Q: An arginine on the target sits between acidic side chains of the binder. What are these proteins? Here are their sequences.

Target: MVESKAANTLKQNPEMERTKMKRKPYSAGAVKFLFWFMEFRKTVQLLSESKSFADIKKLNEETNIYGAPTKLRARQIYSTVTARIKTLDESFYPIFLSSDLATQKLFVLTAALLHDTLFFDFVYEVVREKMILGSDELTDADIRIFFKNKQEQSEKVASFQDYTLRRLGSCYKTQLYEAGLLESNRTNGTRKILKPILDIAFEHWLYDHDLGIMVKTLTGVR

Starting binder: SDKKKFEAIISAVDEADPGDADAVIARLEELAEEYDGVFRESAERALKKYREAKAAGFSELSYDEALRFKQETTLDLENLRDEYFASQ

Predicted starting complex, target first:
């Protein structure tokens, strides 16, 4: 019994890599979040200055550190941004802050993908696969097929309404654009995929923290 | 249904190209004429935001600034929807 479980774990290398990243249950919560790059960067800067998460929460409540239009929005930003930051080992703070803009965006996308398992699976199964095949366009059909397949594989995704799935697709496209993986295209739903070249310090950091699957996910490698 | 009315209002903003304030305004005007009550009020709220932004120089925004404005307006509408259904 114990031995067969260990053997099964070893035979699932790609799923083991995603599983070892401590996959959260699938969620539709992403319809309510933005990429929030500037807010993420501000939060990491405060953490690097020895503020705790509790300190930053209090600063946000007292001084609206993100410049949000309402207290509800300020809380939404803090909650989402800190949840994303907490997916990464804190050793990333100095590397992130010293990186160029493109690399900083990739760090933020990495955190978002580690926090949102359904979004990670979308990029890994759809965007990465298109990069591997040399297809440079992400279509609305690609997104619909992904969600149809996920509905067949997951009772949780099958419970999502069609409107929710459409909103998730829109949110994924927008975050991938903001991260630099999609070219903005104002004609219909098709978007060109932009294959990044990873900065060496970022790539090394990913490997050093058992995130080699993220290198594959972001750059279209098998 | 009430769900479909909010979906149409939110989609009018969320599915538009970020720089195309005129398309958003035109669609929201259609929905505000069609709907009553909270749905009309929600459409008119987003419409007011876009009209004020256009008057303040929306066409001068960068693509990323227009995208952020669209995203914020979409979130505002989603919060209105959630408040409505929480009260049902």
């Amino acid at each position: 019994m114990v031995e067969s479980k260990a053997a099964n774990t070893l035979k699932q290398n790609p799923e083991m890599e995603r599983t070892k990243m401590k996959r959260k249950p699938y969620s539709a919560g992403a319809v309510k979040f933005l990429f929030w790059f500037m807010e993420f960067r501000k939060t990491v800067q405060l953490l690097s200055e020895s503020k705790s998460f509790a300190d930053i929460k209090k600063l946000n409540e007292e001084t609206n550190i993100y410049g949000a239009p309402t207290k509800l929005r300020a809380r939404q930003i803090y909650s989402t941004v800190t949840a994303r930051i907490k997916t990464l080992d804190e050793s990333f703070y100095p590397i992130f802050l010293s990186s160029d803009l493109a690399t900083q965006k990739l760090f933020v996308l990495t955190a978002a993908l580690l926090h949102d398992t359904l979004f990670f699976d979308f990029v890994y199964e759809v965007v990465r696969e298109k990069m591997i095949l040399g297809s440079d366009e992400l279509t609305d059909a690609d997104i619909r097929i992904f969600f149809k397949n996920k509905q067949e594989q997951s009772e949780k995704v099958a419970s999502f309404q069609d409107y929710t799935l459409r909103r998730l697709g829109s949110c994924y496209k927008t975050q991938l654009y903001e991260a630099g993986l999609l070219e903005s295209n104002r004609t219909n739903g098709t978007r060109k995929i932009l294959k990044p070249i990873l900065d060496i310090a970022f790539e090394h950091w990913l490997y050093d923290h058992d995130l080699g699957i993220m290198v594959k996910t972001l750059t279209g490698v098998r | 249904s009430d769900k479909k009315k909010f979906e149409a209002i939110i989609s009018a903003v969320d599915e538009a190209d970020p720089g195309d304030a005129d398309a958003v305004i035109a669609r929201l005007e259609e929905l505000a004429e069609e709907y009553d009550g909270v749905f009309r009020e929600s459409a008119e709220r987003a419409l007011k935001k876009y009209r004020e932004a256009k008057a303040a120089g929306f066409s001068e925004l960068s693509y990323d600034e227009a995208l952020r404005f669209k995203q914020e307006t979409t979130l505002d509408l989603e919060n209105l929807r959630d408040e409505y259904f929480a009260s049902q």

A: The target is a bacterial inner membrane protein, possibly a single domain of it, and that arginine is its R73. The 88-residue minibinder meets it through helices 1 and 4. All structures and effects on binding here are computed by a model rather than measured.

Q: Taking the start as the working design, what does E78Q do? Binder E78, in helix 4, forms a salt bridge with target R167.

A: It is expected to reduce affinity sharply. The candidate has no reliable placement on the target, but losing the charge that pairs with R167 is a plausible cause.

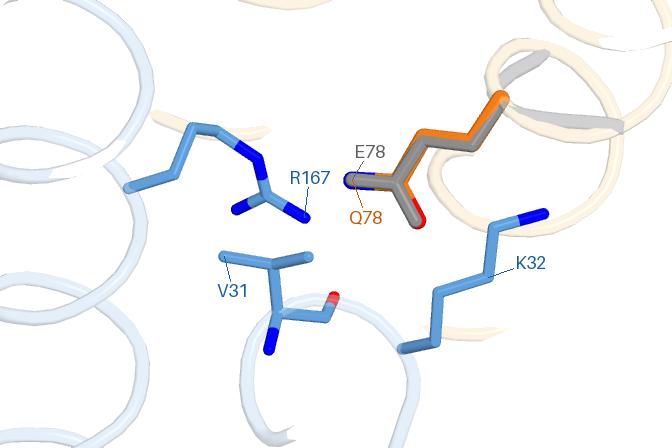
E78Q laid onto the earlier pose, with the old side chain gray, the new one orange, and target V31, K32 and R167 blue. These views use one predicted model apiece and draw its polar contacts as dashes; some don't hold up in repeat predictions, and the text doesn't count them.

Q: Binder D76, on the same helix, pairs with target R73. What about D76E?

A: This swap is predicted to be very damaging. Its contacts are uncertain. Since the charge is retained, the extra methylene may put the carboxylate in an unsuitable place.

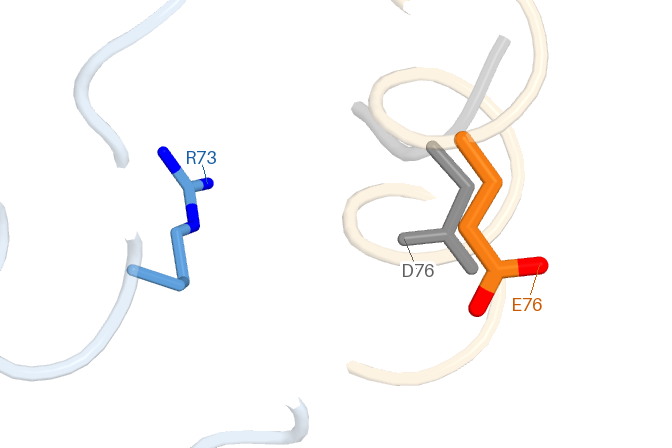
D76E beside target R73.

Q: And D76K, which replaces that partner of R73 with a base?

A: Lysine is also expected to reduce affinity, though less than glutamate. No dependable pose emerges. Repulsion may contribute, but charge alone cannot explain that order.

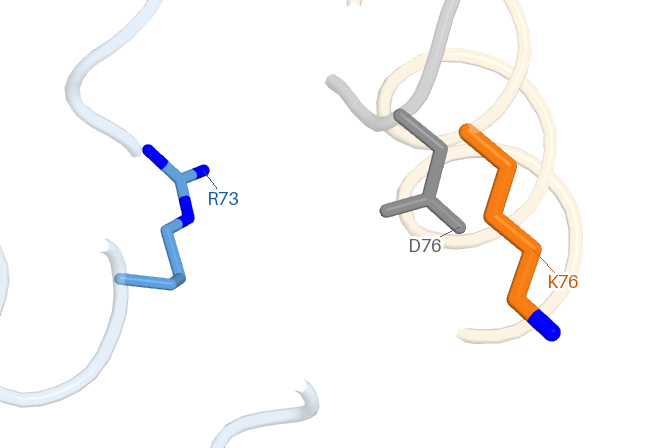
D76K with target R73.

Q: In helix 1, binder D14 lies against target R167 and forms a salt bridge with it. How does D14T fare?

A: The prediction is a large drop in affinity, with the binding geometry unresolved. Threonine is neutral and branches close to the backbone, so it may cost both the ion pair and some helix stability.

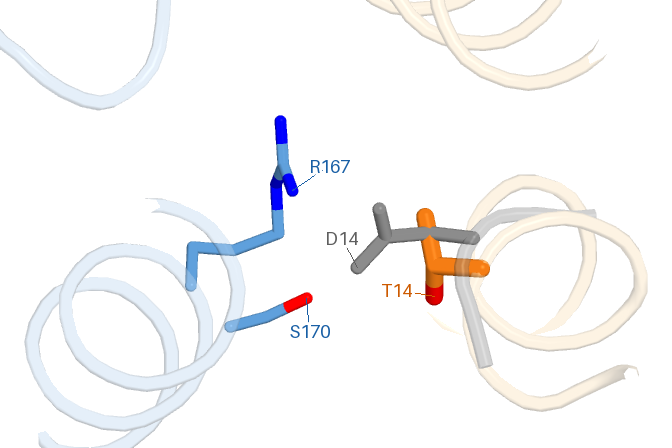
D14T overlaid on the earlier pose, near target R167 and S170.

Q: Binder L67, in helix 4, nestles against target T174, Y177 and E178. What happens with L67F?

A: It is predicted to be severely damaging. The ring cannot be located with confidence, but it may be too bulky or rigid for the space leucine occupies.

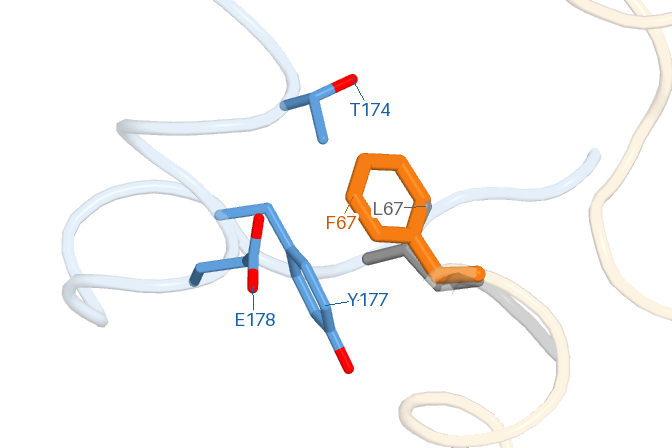
L67F on the earlier pose, with target T174, Y177 and E178.

Q: What of Q71S with D82Q, both in helix 4? Binder Q71 touches target L34 and hydrogen-bonds to target E178, while binder D82 pairs with target K32.

A: Together they are expected to reduce affinity greatly, and the complex is poorly defined. Serine's short reach or the missing charge could be responsible, and their effects cannot be separated.

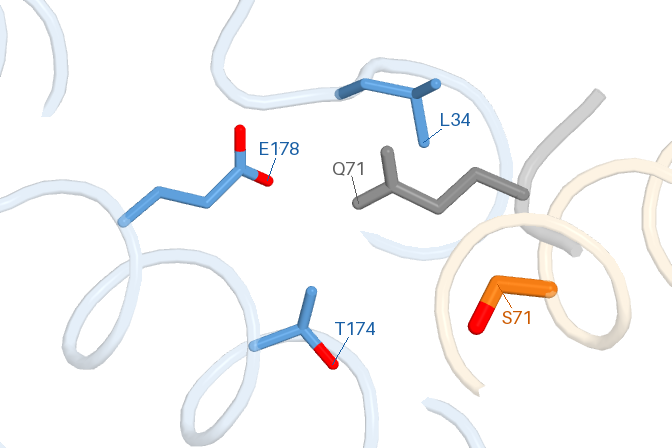
Q71S among target L34, T174 and E178.

Q: Binder E15, in helix 1, forms a salt bridge with target R166, and binder D17, in the following loop, grazes target R186. What do E15R and D17T do together?

A: The pair is predicted to be damaging. There is no trustworthy pose, though removing acids and adding a base near target arginines probably makes a poorer electrostatic match.

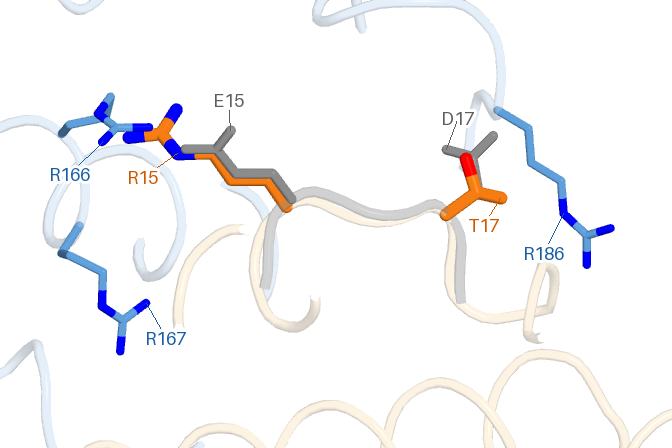
E15R and D17T placed on the earlier pose, near target R166, R167 and R186.

Q: How about Q71N with E78L? The original residues meet target L34 and E178, and target R167, respectively.

A: Expected affinity falls steeply, and the new contacts remain unknown. Leucine removes the same charge as E78Q, which might suffice, so this says little about the shorter amide at 71. The start is still the working design.

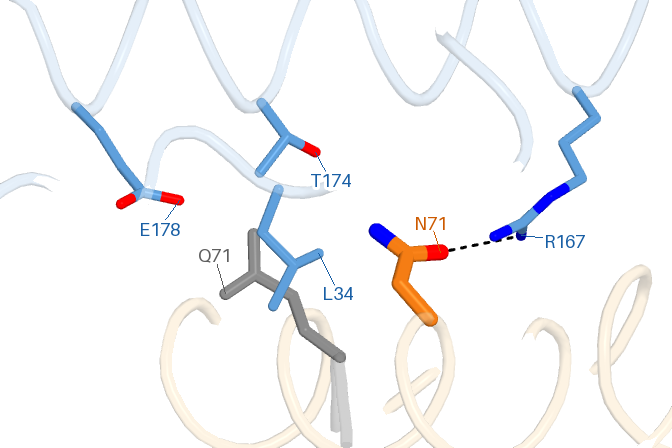
Q71N with target L34, R167, T174 and E178.

Q: Binder K3, in helix 1, hydrogen-bonds to target Q161, and binder D17 only brushes R186. What comes of K3A with D17E?

A: This candidate is expected to enhance affinity greatly and becomes the working design. A3 makes no lasting contact, while E17 hydrogen-bonds to the backbone and side chain of target T187. Binder L67 loses touch with target E178. Glutamate's longer reach toward the target loop may explain the gain, but neither swap is assessed alone.

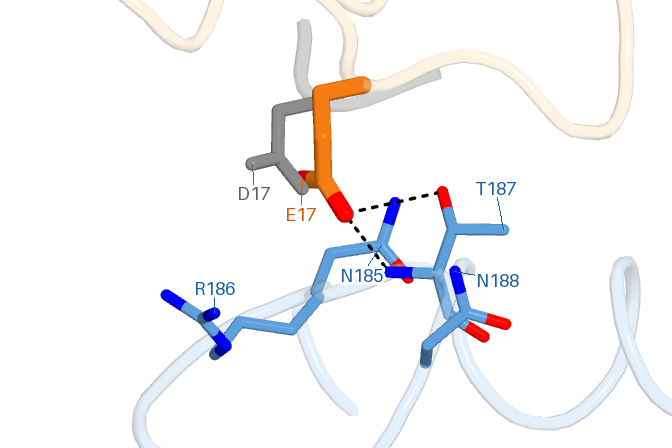
D17E beside target N185, R186, T187 and N188.

Q: On that background, what does E72W do? Binder E72, in helix 4, is another salt-bridge partner of target R73.

A: It is predicted to be damaging. Tryptophan spreads across target A68, P69, R73 and I77, but that packing apparently does not repay the lost charge pairing.

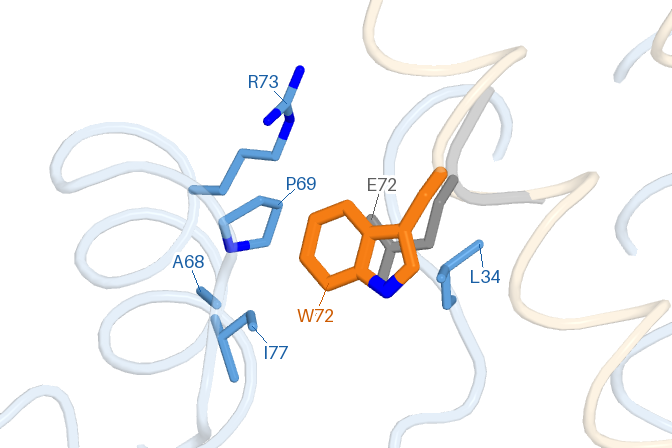
E72W with target A68, P69, R73 and I77.

Q: Binder R81, also in helix 4, has no persistent target contact in the working design. What about R81K?

A: The swap is predicted to be advantageous and is carried forward. K81 just skims target Y163, while binder E17 loses its bond to the T187 side chain and binder Y63 its packing against target N185. These contacts do not explain the gain.

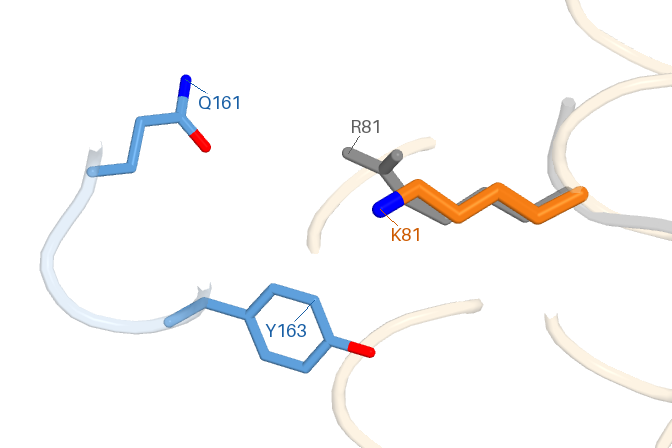
R81K near target Q161 and Y163.

Q: Returning to binder D76 and its bridge to target R73, how does D76G fare?

A: A large loss of affinity is expected. Glycine hardly reaches R73 and may also loosen the helix. Taken with D76E and D76K, this suggests that the position needs both aspartate's charge and its length.

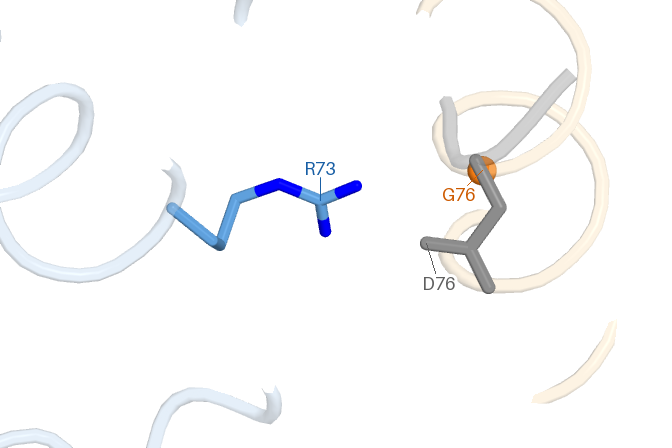
D76G next to target R73.

Q: Its neighbour L75 rests against target K32, L34 and R73. What does L75S change?

A: It is expected to reduce affinity. Serine touches K32 and hydrogen-bonds to its backbone and to R73. Binder E72 gains contact with L34, but the bridge from binder D76 to R73 disappears. The new polar bonds seem a poor exchange for that bridge and leucine's nonpolar bulk.

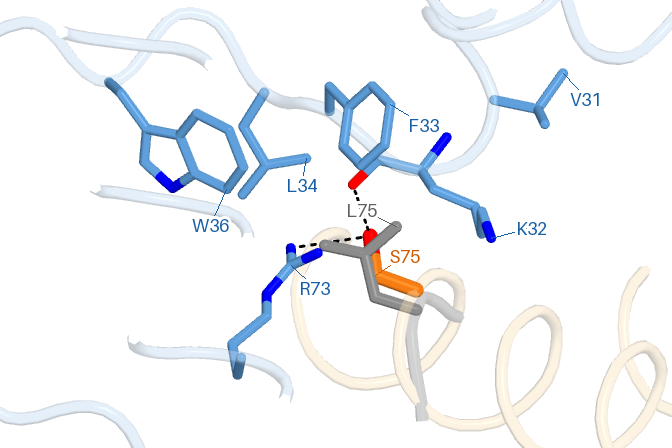
L75S amid target K32, L34, W36 and R73.

Q: Binder R68, in helix 4, leans on target L34 and pairs with target E39. What is the outlook for R68K?

A: It is predicted to be highly damaging. Lysine keeps the salt bridge but not the L34 contact. Further along, binder E78 loses its contact with target K32 and its hydrogen bond to target Y163, and binder N79 loses its bond to K32. Arginine's longer, flat-ended side chain may help seat the whole helix.

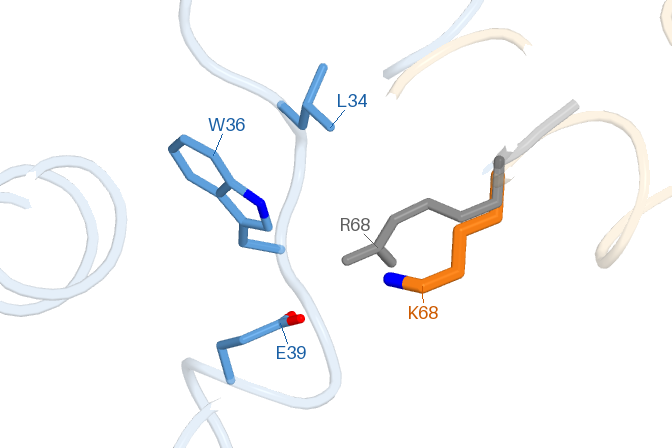
R68K with target L34, W36 and E39.

Q: Binder G19 sits in the loop after helix 1, without a regular target partner. And G19E?

A: This is expected to enhance affinity, so it joins the working design. E19 forms a salt bridge with target R186, and binder E17 now does too. A more acidic loop probably complements that arginine better.

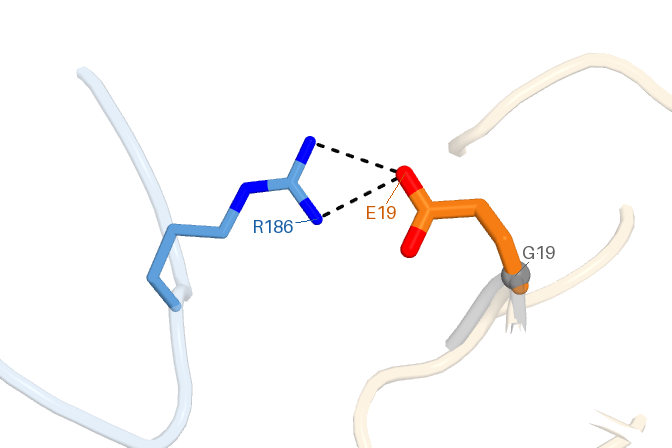
G19E beside target R186.

Q: What about Y35F, at a binder loop position that makes no consistent contact with the target?

A: It is predicted to be tolerated, with affinity about unchanged, and is not adopted. Phenylalanine also stays clear of the target, so the hydroxyl probably matters little to the interface.

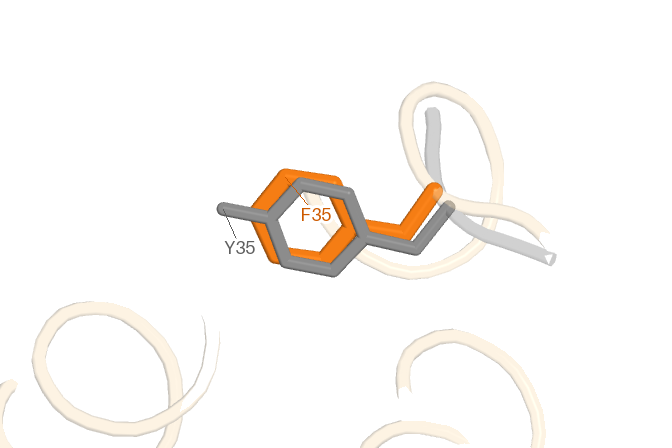
Y35F, with no target residue close enough to draw.

Q: Binder D64, in helix 4, hydrogen-bonds to target Y177. How does D64I compare?

A: Affinity is expected to decline. Isoleucine lies against Y177 but cannot accept a hydrogen bond from its hydroxyl, which appears to be the more useful interaction here.

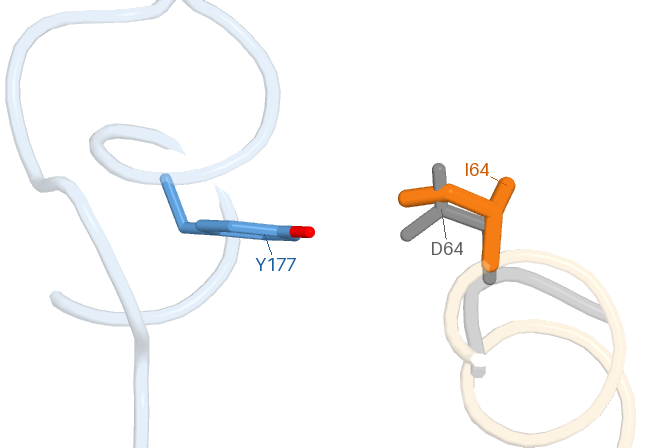
D64I against target Y177.

Q: Which candidate comes out best overall?

A: The one carrying K3A, D17E, G19E and R81K. Its modelled interface is confident, and together these swaps are expected to enhance affinity greatly over the start.

Its sequence: SDAKKFEAIISAVDEAEPEDADAVIARLEELAEEYDGVFRESAERALKKYREAKAAGFSELSYDEALRFKQETTLDLENLKDEYFASQ

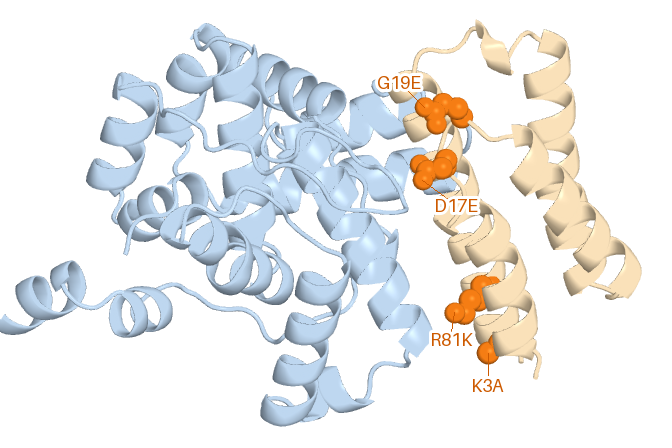
The whole complex, target pale blue and binder pale orange, with the K3A, D17E, G19E and R81K side chains as orange spheres.

Q: What does this target want from a binder?

A: The predictions favor acids facing its basic residues: binder D14 and E78 at target R167, E72 and the short D76 at R73, and the loop glutamates E17 and E19 at R186. Binder E15 and D82 fit that pattern at target R166 and K32, although they, like Q71, are changed only in paired swaps.

Along helix 4, the predictions also favor leucines at 67 and 75 for packing, aspartate at 64 for target Y177, arginine at 68 for target L34 and E39, and lysine over arginine at 81. They argue against neutralizing or reversing the interface acids, trading polar partners for hydrophobic bulk, and assuming that a side chain of the same charge will do the same job.